Student: How can a binder cover a helical surface where leucines and valine lie among charged side chains, without burying a charge unpaired? The target is a tail assembly chaperone from an unclassified Caudoviricetes phage.

Its sequence: MSDMKDFFTRSQANEGRRVPLGLPDGTPTEHWLHIIGLDSDRFRRANFNYSKRLRELQDMETPEQKVEKGEELLRELQAHLVTSWSFDTECTVENVAQFFKEAPHIASMVDTLAGNRKFFATASMSGSPSTPKRSSNSAKGRKGRK

The starting 77-residue minibinder: MSEEELREEIEDLIEQVKEHIEIAEEIIEEIEEALESSDPSSSEAEAFRKFLRFVRRVLSQLYAELRYLEELRRRLQ

Predicted complex (target, then binder):
Amino acid sequence: MSDMKDFFTRSQANEGRRVPLGLPDGTPTEHWLHIIGLDSDRFRRANFNYSKRLRELQDMETPEQKVEKGEELLRELQAHLVTSWSFDTECTVENVAQFFKEAPHIASMVDTLAGNRKFFATASMSGSPSTPKRSSNSAKGRKGRK
Amino acid sequence: MSEEELREEIEDLIEQVKEHIEIAEEIIEEIEEALESSDPSSSEAEAFRKFLRFVRRVLSQLYAELRYLEELRRRLQ
């Protein structure tokens, strides 16, 4: 039987989940990120604060410049999805944004997982990727819904 | 916080969200026009599409926030 708490997507997104990191070739590492969901309070606040910075794009002369600046703002916004990590460098928005700039495949993975509510629904019970279903892989996102 | 101070804060947030929505919609329109005039297979067009997906998601969240704030305002009247 489902419990009422199983429907608490915001609370689950706030709690977040640890994600192991692999190298681009798939080799596992000891490193990890702790990520929160798009429904989280922290990310909703970050989204609001960064949406006002879209004004900075209006000062750009060309669409290409707007996109370049916008991608910089995007990395800063997405960096709020990471609340802690295994690296020795301090986990700040600035440091995470720089990491995403240098590791775009990880930025893509974080964005995909953060938008997948099912990923956070099993956070307290899930600690092992030993039985991932191919159709329910958290990296895919199922319907593009937030 | 007084009830009147809360109403004023909600109105301020509503205005801010509306301003952000207008800016995002303007940017989207400009990039969509640039995309229509670009080579669809170019890396430039790919960058435009990627950026549009991001801004549209930001915009969707802003609309959700606006709807929530407007409902909260209605309940406080």

Tutor: It has to match both shape and charge, here using two helices. Every structure and binding outcome we discuss is computed by a prediction model, not measured.

Student: Trial 1 mutates the binder with E26→N + A47→M + R57→H. What happens?

Tutor: The set is predicted to weaken binding, so the start remains the running best. M47 gains contact with target E64, but N26 loses a hydrogen bond to target Q58, and H57 a salt bridge to target D111. Those losses may outweigh the added packing.

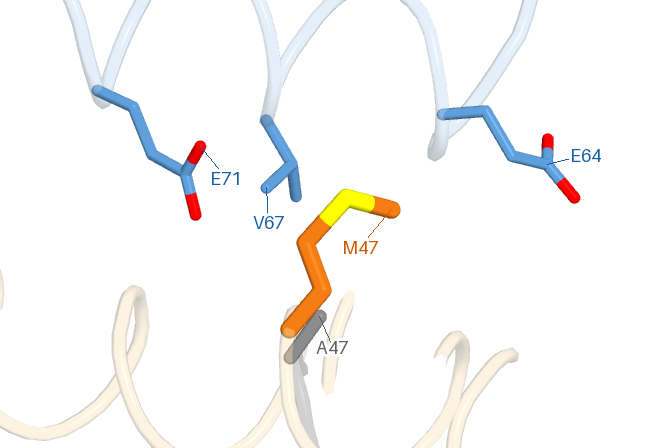
A47→M near target E64, V67 and E71, with the old side chain gray, the new one orange and target residues blue. These views use one predicted model apiece and draw its polar contacts as dashes; the text counts only contacts that most of the models share.

Student: And trial 2, F51→E?

Tutor: This is expected to reduce affinity sharply. F51 rests against target L57, V67 and G70, whereas the variant cannot be placed reliably. A carboxylate probably pays too much to leave water for that nonpolar patch.

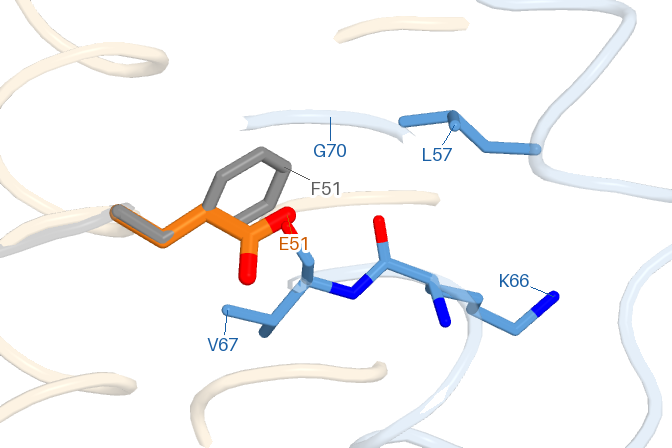
F51→E laid onto the earlier design's pose, with target L57, K66, V67 and G70.

Student: Trial 3 combines E30→F + E44→Y + F54→E.

Tutor: That is expected to be a far weaker binder, with no dependable bound structure. It removes E30's salt bridge to target K66 and puts a charge where F54 meets target L74 and L77. Either could outweigh relieving the repulsion between binder E44 and target E64.

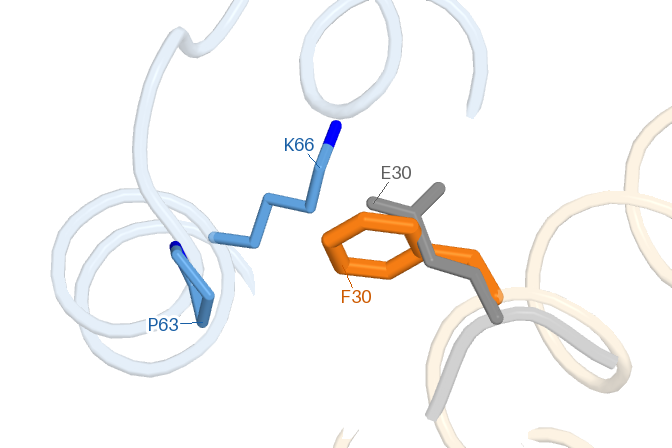
E30→F beside target P63 and K66.

Student: What about E19→G + F51→Y + E65→F in trial 4?

Tutor: They are predicted to weaken binding greatly, leaving the docking uncertain. E19 and E65 give up salt bridges to target R55 and R44, respectively, while Y51 adds a hydroxyl to a ring in nonpolar surroundings. The effects cannot be separated.

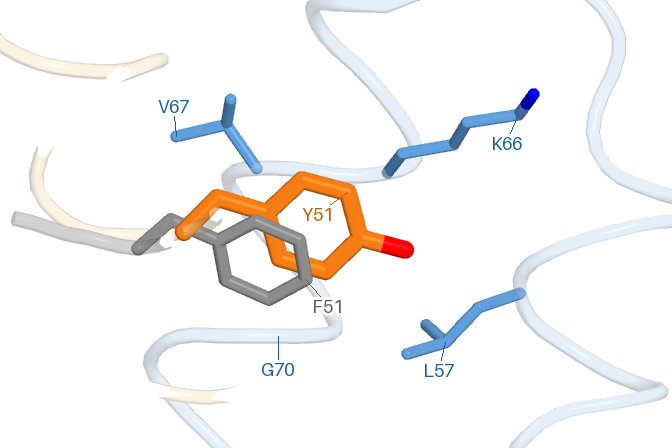
F51→Y with target L57, K66, V67 and G70.

Student: Trial 5 is A47→R alone.

Tutor: It is expected to enhance affinity and joins the running best. Alanine only grazes target V67 and E71; arginine lies along both and forms a salt bridge with E71. Its hydrocarbon stem and charged tip seem to suit this mixed surface.

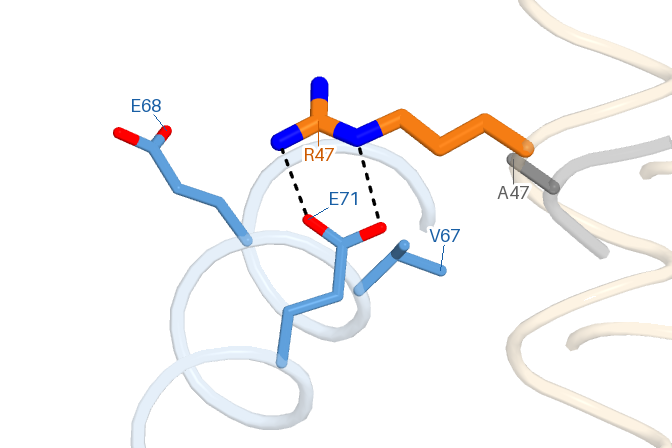
A47→R near target V67, E68 and E71.

Student: How does trial 6, Q16→I + I23→T + F48→L, compare with that?

Tutor: It is expected to reduce affinity greatly, and no trustworthy complex emerges. Beforehand, Q16 touches target F48, I23 meets target L54 and R55, and the binder's own F48 covers target P63, E64 and V67. Smaller side chains at 23 and 48 may leave that packing incomplete.

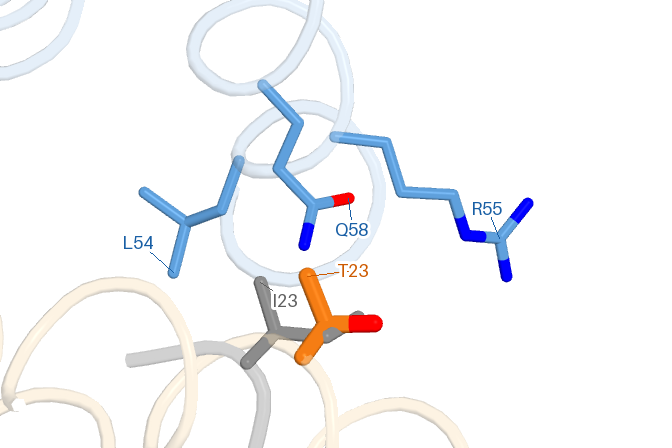
I23→T beside target L54, R55 and Q58.

Student: Trial 7 brings V17→M + A34→G + F51→M.

Tutor: This variant is expected to be a weaker binder. M17 still meets target F48, but G34 hardly reaches target P63. M51 keeps target V67 and G70 while trading L74 for E71. Lost nonpolar contact and glycine's poor helix propensity are plausible causes.

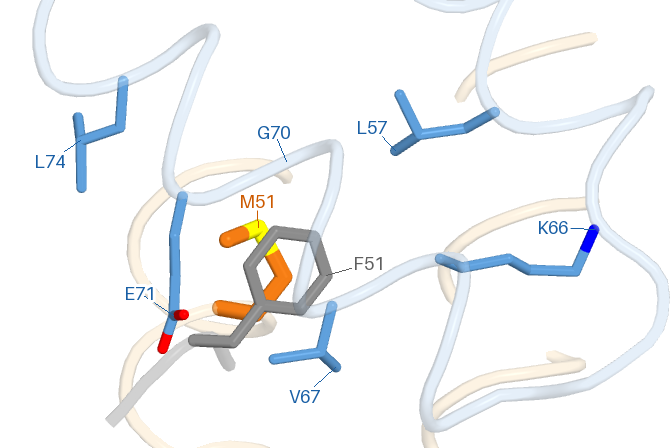
F51→M among target L57, K66, V67, G70, E71 and L74.

Student: What does I23→W do in trial 8?

Tutor: It is predicted to leave binding about the same, so I23 stays. Tryptophan keeps contact with target R55 but exchanges target L54 for K52, and binder E19 loses its salt bridge. The bulk seems to rearrange contacts without net benefit.

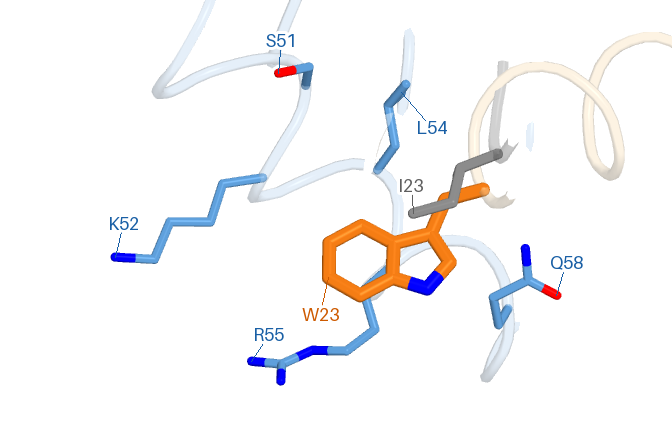
I23→W with target S51, K52, L54, R55 and Q58.

Student: Trial 9 has H20→Y + E44→K + Q61→F.

Tutor: Together they are predicted to strengthen binding, and all are carried forward. K44 turns a like-charge encounter with target E64 into a salt bridge. F61 spans target R44, N47 and F48, where glutamine meets only N47. Y20 loses histidine's hydrogen bonds but still lies against target F48, S51 and K52. Charge matching and broader packing probably help, though no mutation is isolated.

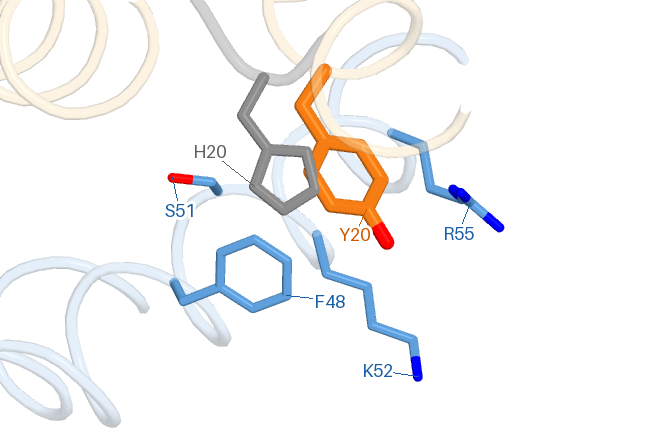
H20→Y near target F48, S51, K52 and R55.

Student: And trial 10, E30→Y + R57→V + L62→H?

Tutor: The result is expected to be a much weaker binder. Y30 hydrogen-bonds to the backbone of target E61, and H62 to target S51, but the salt bridges from E30 to target K66 and R57 to target D111 disappear. The new bonds apparently compensate poorly.

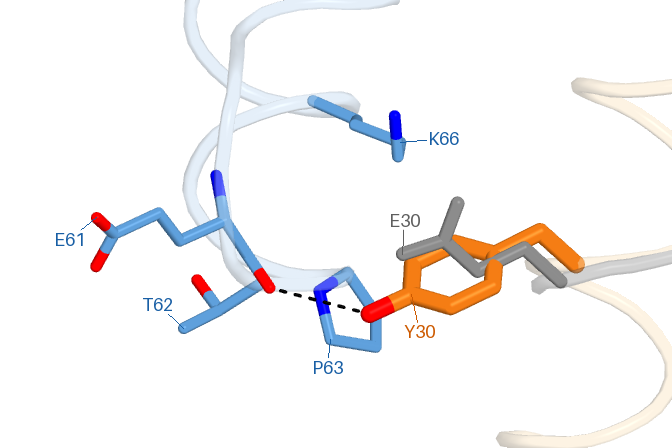
E30→Y beside target E61, T62, P63 and K66.

Student: Trial 11 makes F48→Y on the binder.

Tutor: Predicted affinity is essentially unchanged, and phenylalanine stays. Both rings cover target P63 and V67. Tyrosine swaps packing against target E64 for a hydrogen bond to its backbone, apparently an even trade.

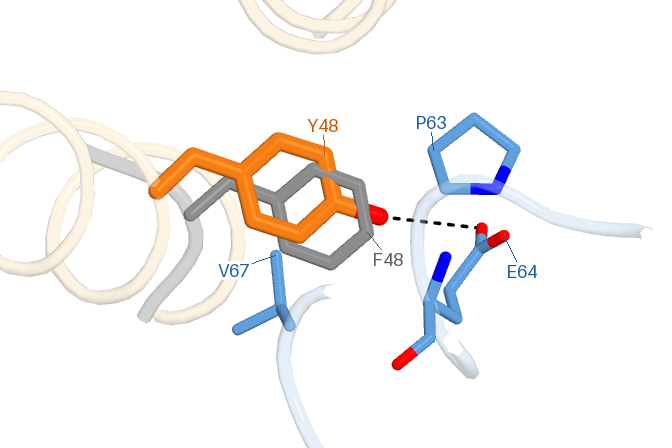
Binder F48→Y with target P63, E64 and V67.

Student: What comes of L52→V + F54→G + V58→I in trial 12?

Tutor: The combination is expected to enhance affinity and becomes the running best. Position 52 makes no lasting target contact either way. G54 gives up most of phenylalanine's contact with target L74 and D111. However, where V58 meets target Y50 and S51, I58 reaches target S51, L54, L74 and L77. Removing the ring one helical turn away may let isoleucine settle among those leucines.

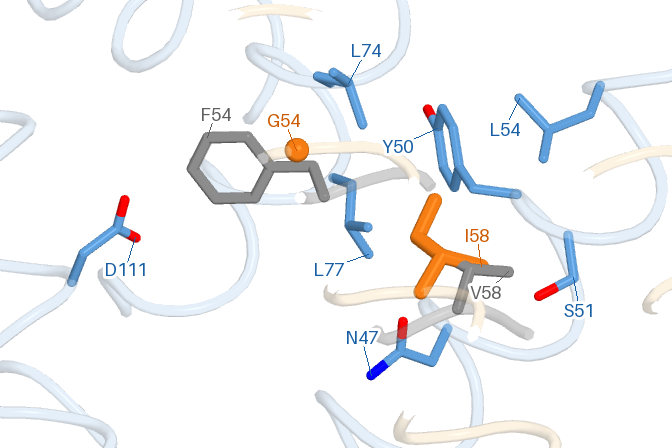
V58→I and F54→G with target N47, Y50, S51, L54, L74, L77 and D111.

Student: Trial 13 is I27→Y + R57→K + I58→V.

Tutor: It is predicted to weaken binding substantially. Y27 retains target L54 and L57 and adds K66, and K57 keeps the salt bridge to target D111. V58, though, leaves the target leucines for Y50. With binder F54 already gone, valine may leave a hollow, although the other mutations could contribute.

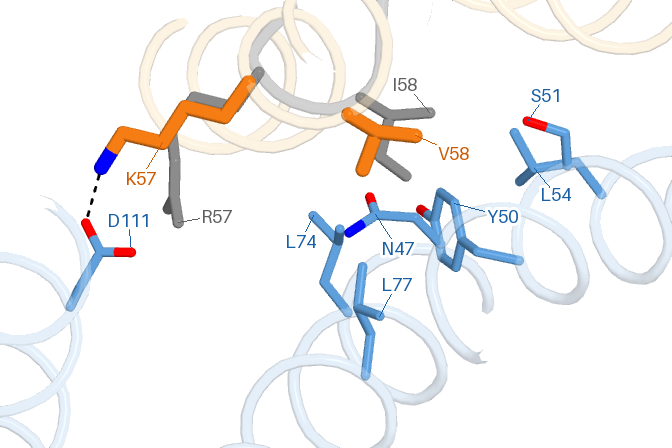
I58→V and R57→K with target N47, Y50, S51, L54, L74, L77 and D111.

Student: How about trial 14, E19→D + I58→M + E65→Y?

Tutor: Expected affinity is about level, so the running best stands. M58 keeps isoleucine's partners and adds target N47 and Y50, while D19 and Y65 lose the salt bridges to target R55 and R44. Gains and losses may cancel.

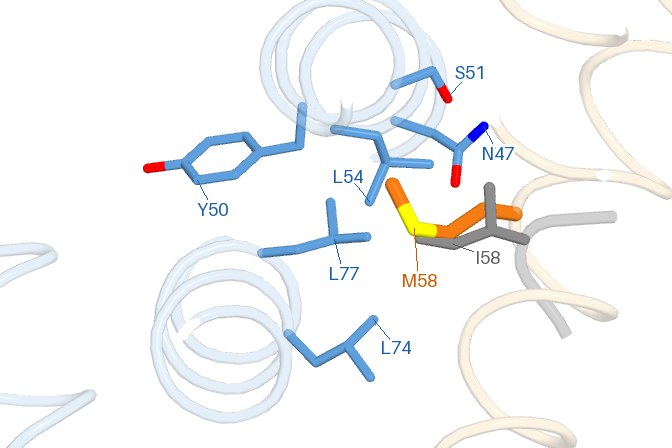
I58→M among target N47, Y50, S51, L54, L74 and L77.

Student: Trial 15 tries I23→H + I31→F + E65→W.

Tutor: These are expected to reduce affinity. H23 adds hydrogen bonds to target Q58 and the L54 backbone, and F31 adds contact with target K66. But W65 loses the salt bridge to target R44, and binder I27, A34 and F61 each shed packing. The larger side chains may disturb the fit.

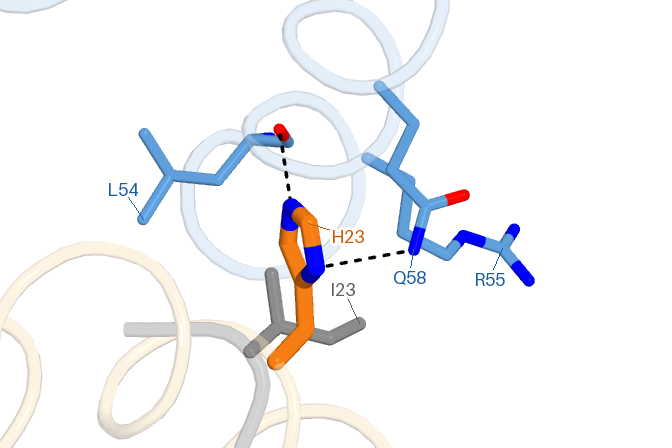
I23→H beside target L54, R55 and Q58.

Student: And I23→R + E30→R + I58→L in trial 16?

Tutor: That design is expected to be a weaker binder. R23 brings positive charge close to target R55, which loses its pairing with binder E19, and R30 cannot form a salt bridge with target K66. L58 shifts from target L74 and L77 toward N47 and Y50. Both charge and shape may be at work.

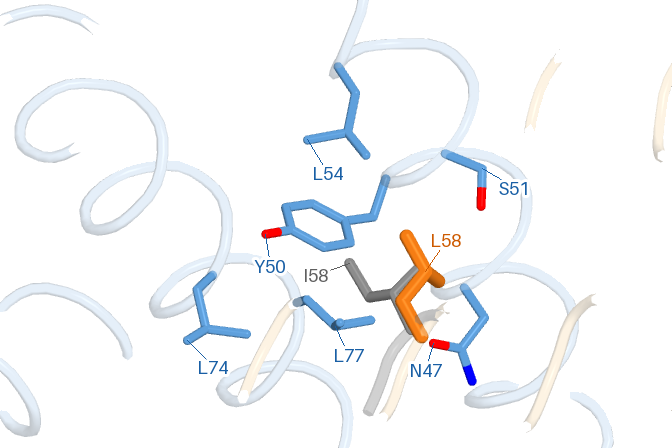
I58→L among target N47, Y50, S51, L54, L74 and L77.

Student: Trial 17 makes Y20→W + F51→N + L62→V.

Tutor: This is predicted to weaken binding severely. N51 hydrogen-bonds to the backbone of target V67 but loses target G70 and L74. W20 trades target S51 for F48, and V62 only brushes target S51. Losing the ring at 51 is a likely contributor, as in trial 2.

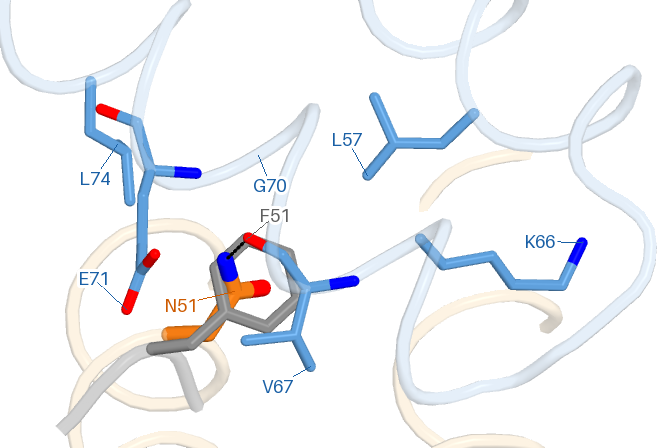
F51→N with target L57, K66, V67, G70, E71 and L74.

Student: Which design is best overall?

Tutor: The one from trial 12, expected to be a much stronger binder than the start. It carries H20→Y + E44→K + A47→R + L52→V + F54→G + V58→I + Q61→F.

Its sequence: MSEEELREEIEDLIEQVKEYIEIAEEIIEEIEEALESSDPSSSKAERFRKFVRGVRRILSFLYAELRYLEELRRRLQ

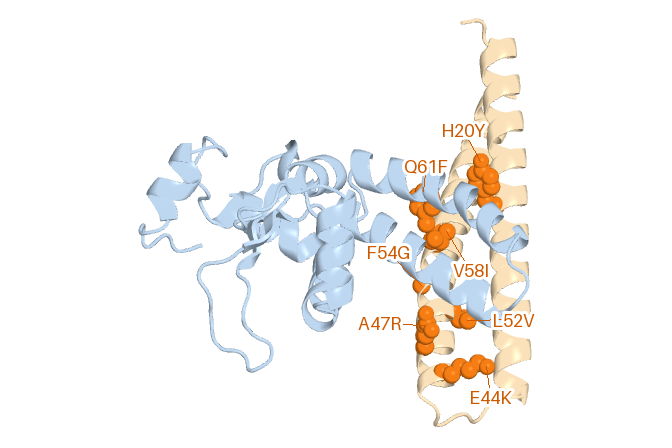
The final complex, with the target pale blue, the binder pale orange and side chains that differ from the start as orange spheres.

Student: So what does this target want from a binder?

Tutor: The predictions favor a nonpolar core bordered by matched charges. In the core, they favor phenylalanine at binder 51, over target V67, G70 and L74, and isoleucine at 58, paired with G54, against target L54, L74 and L77. Methionine may also serve at 58. Binder I23, I27 and I31 extend the packing, as do aromatic rings at 20, 48 and 61.

Around that core, they favor binder K44, R47 and R57 facing target E64, E71 and D111, and binder E19, E30 and E65 facing target R55, K66 and R44. Single mutations directly support F51 and R47; most other preferences are inferred from combinations.

They disfavor polar replacements at 51, side chains at 58 that miss the target's leucines, like charges face to face, and giving up salt bridges without a compensating gain in packing.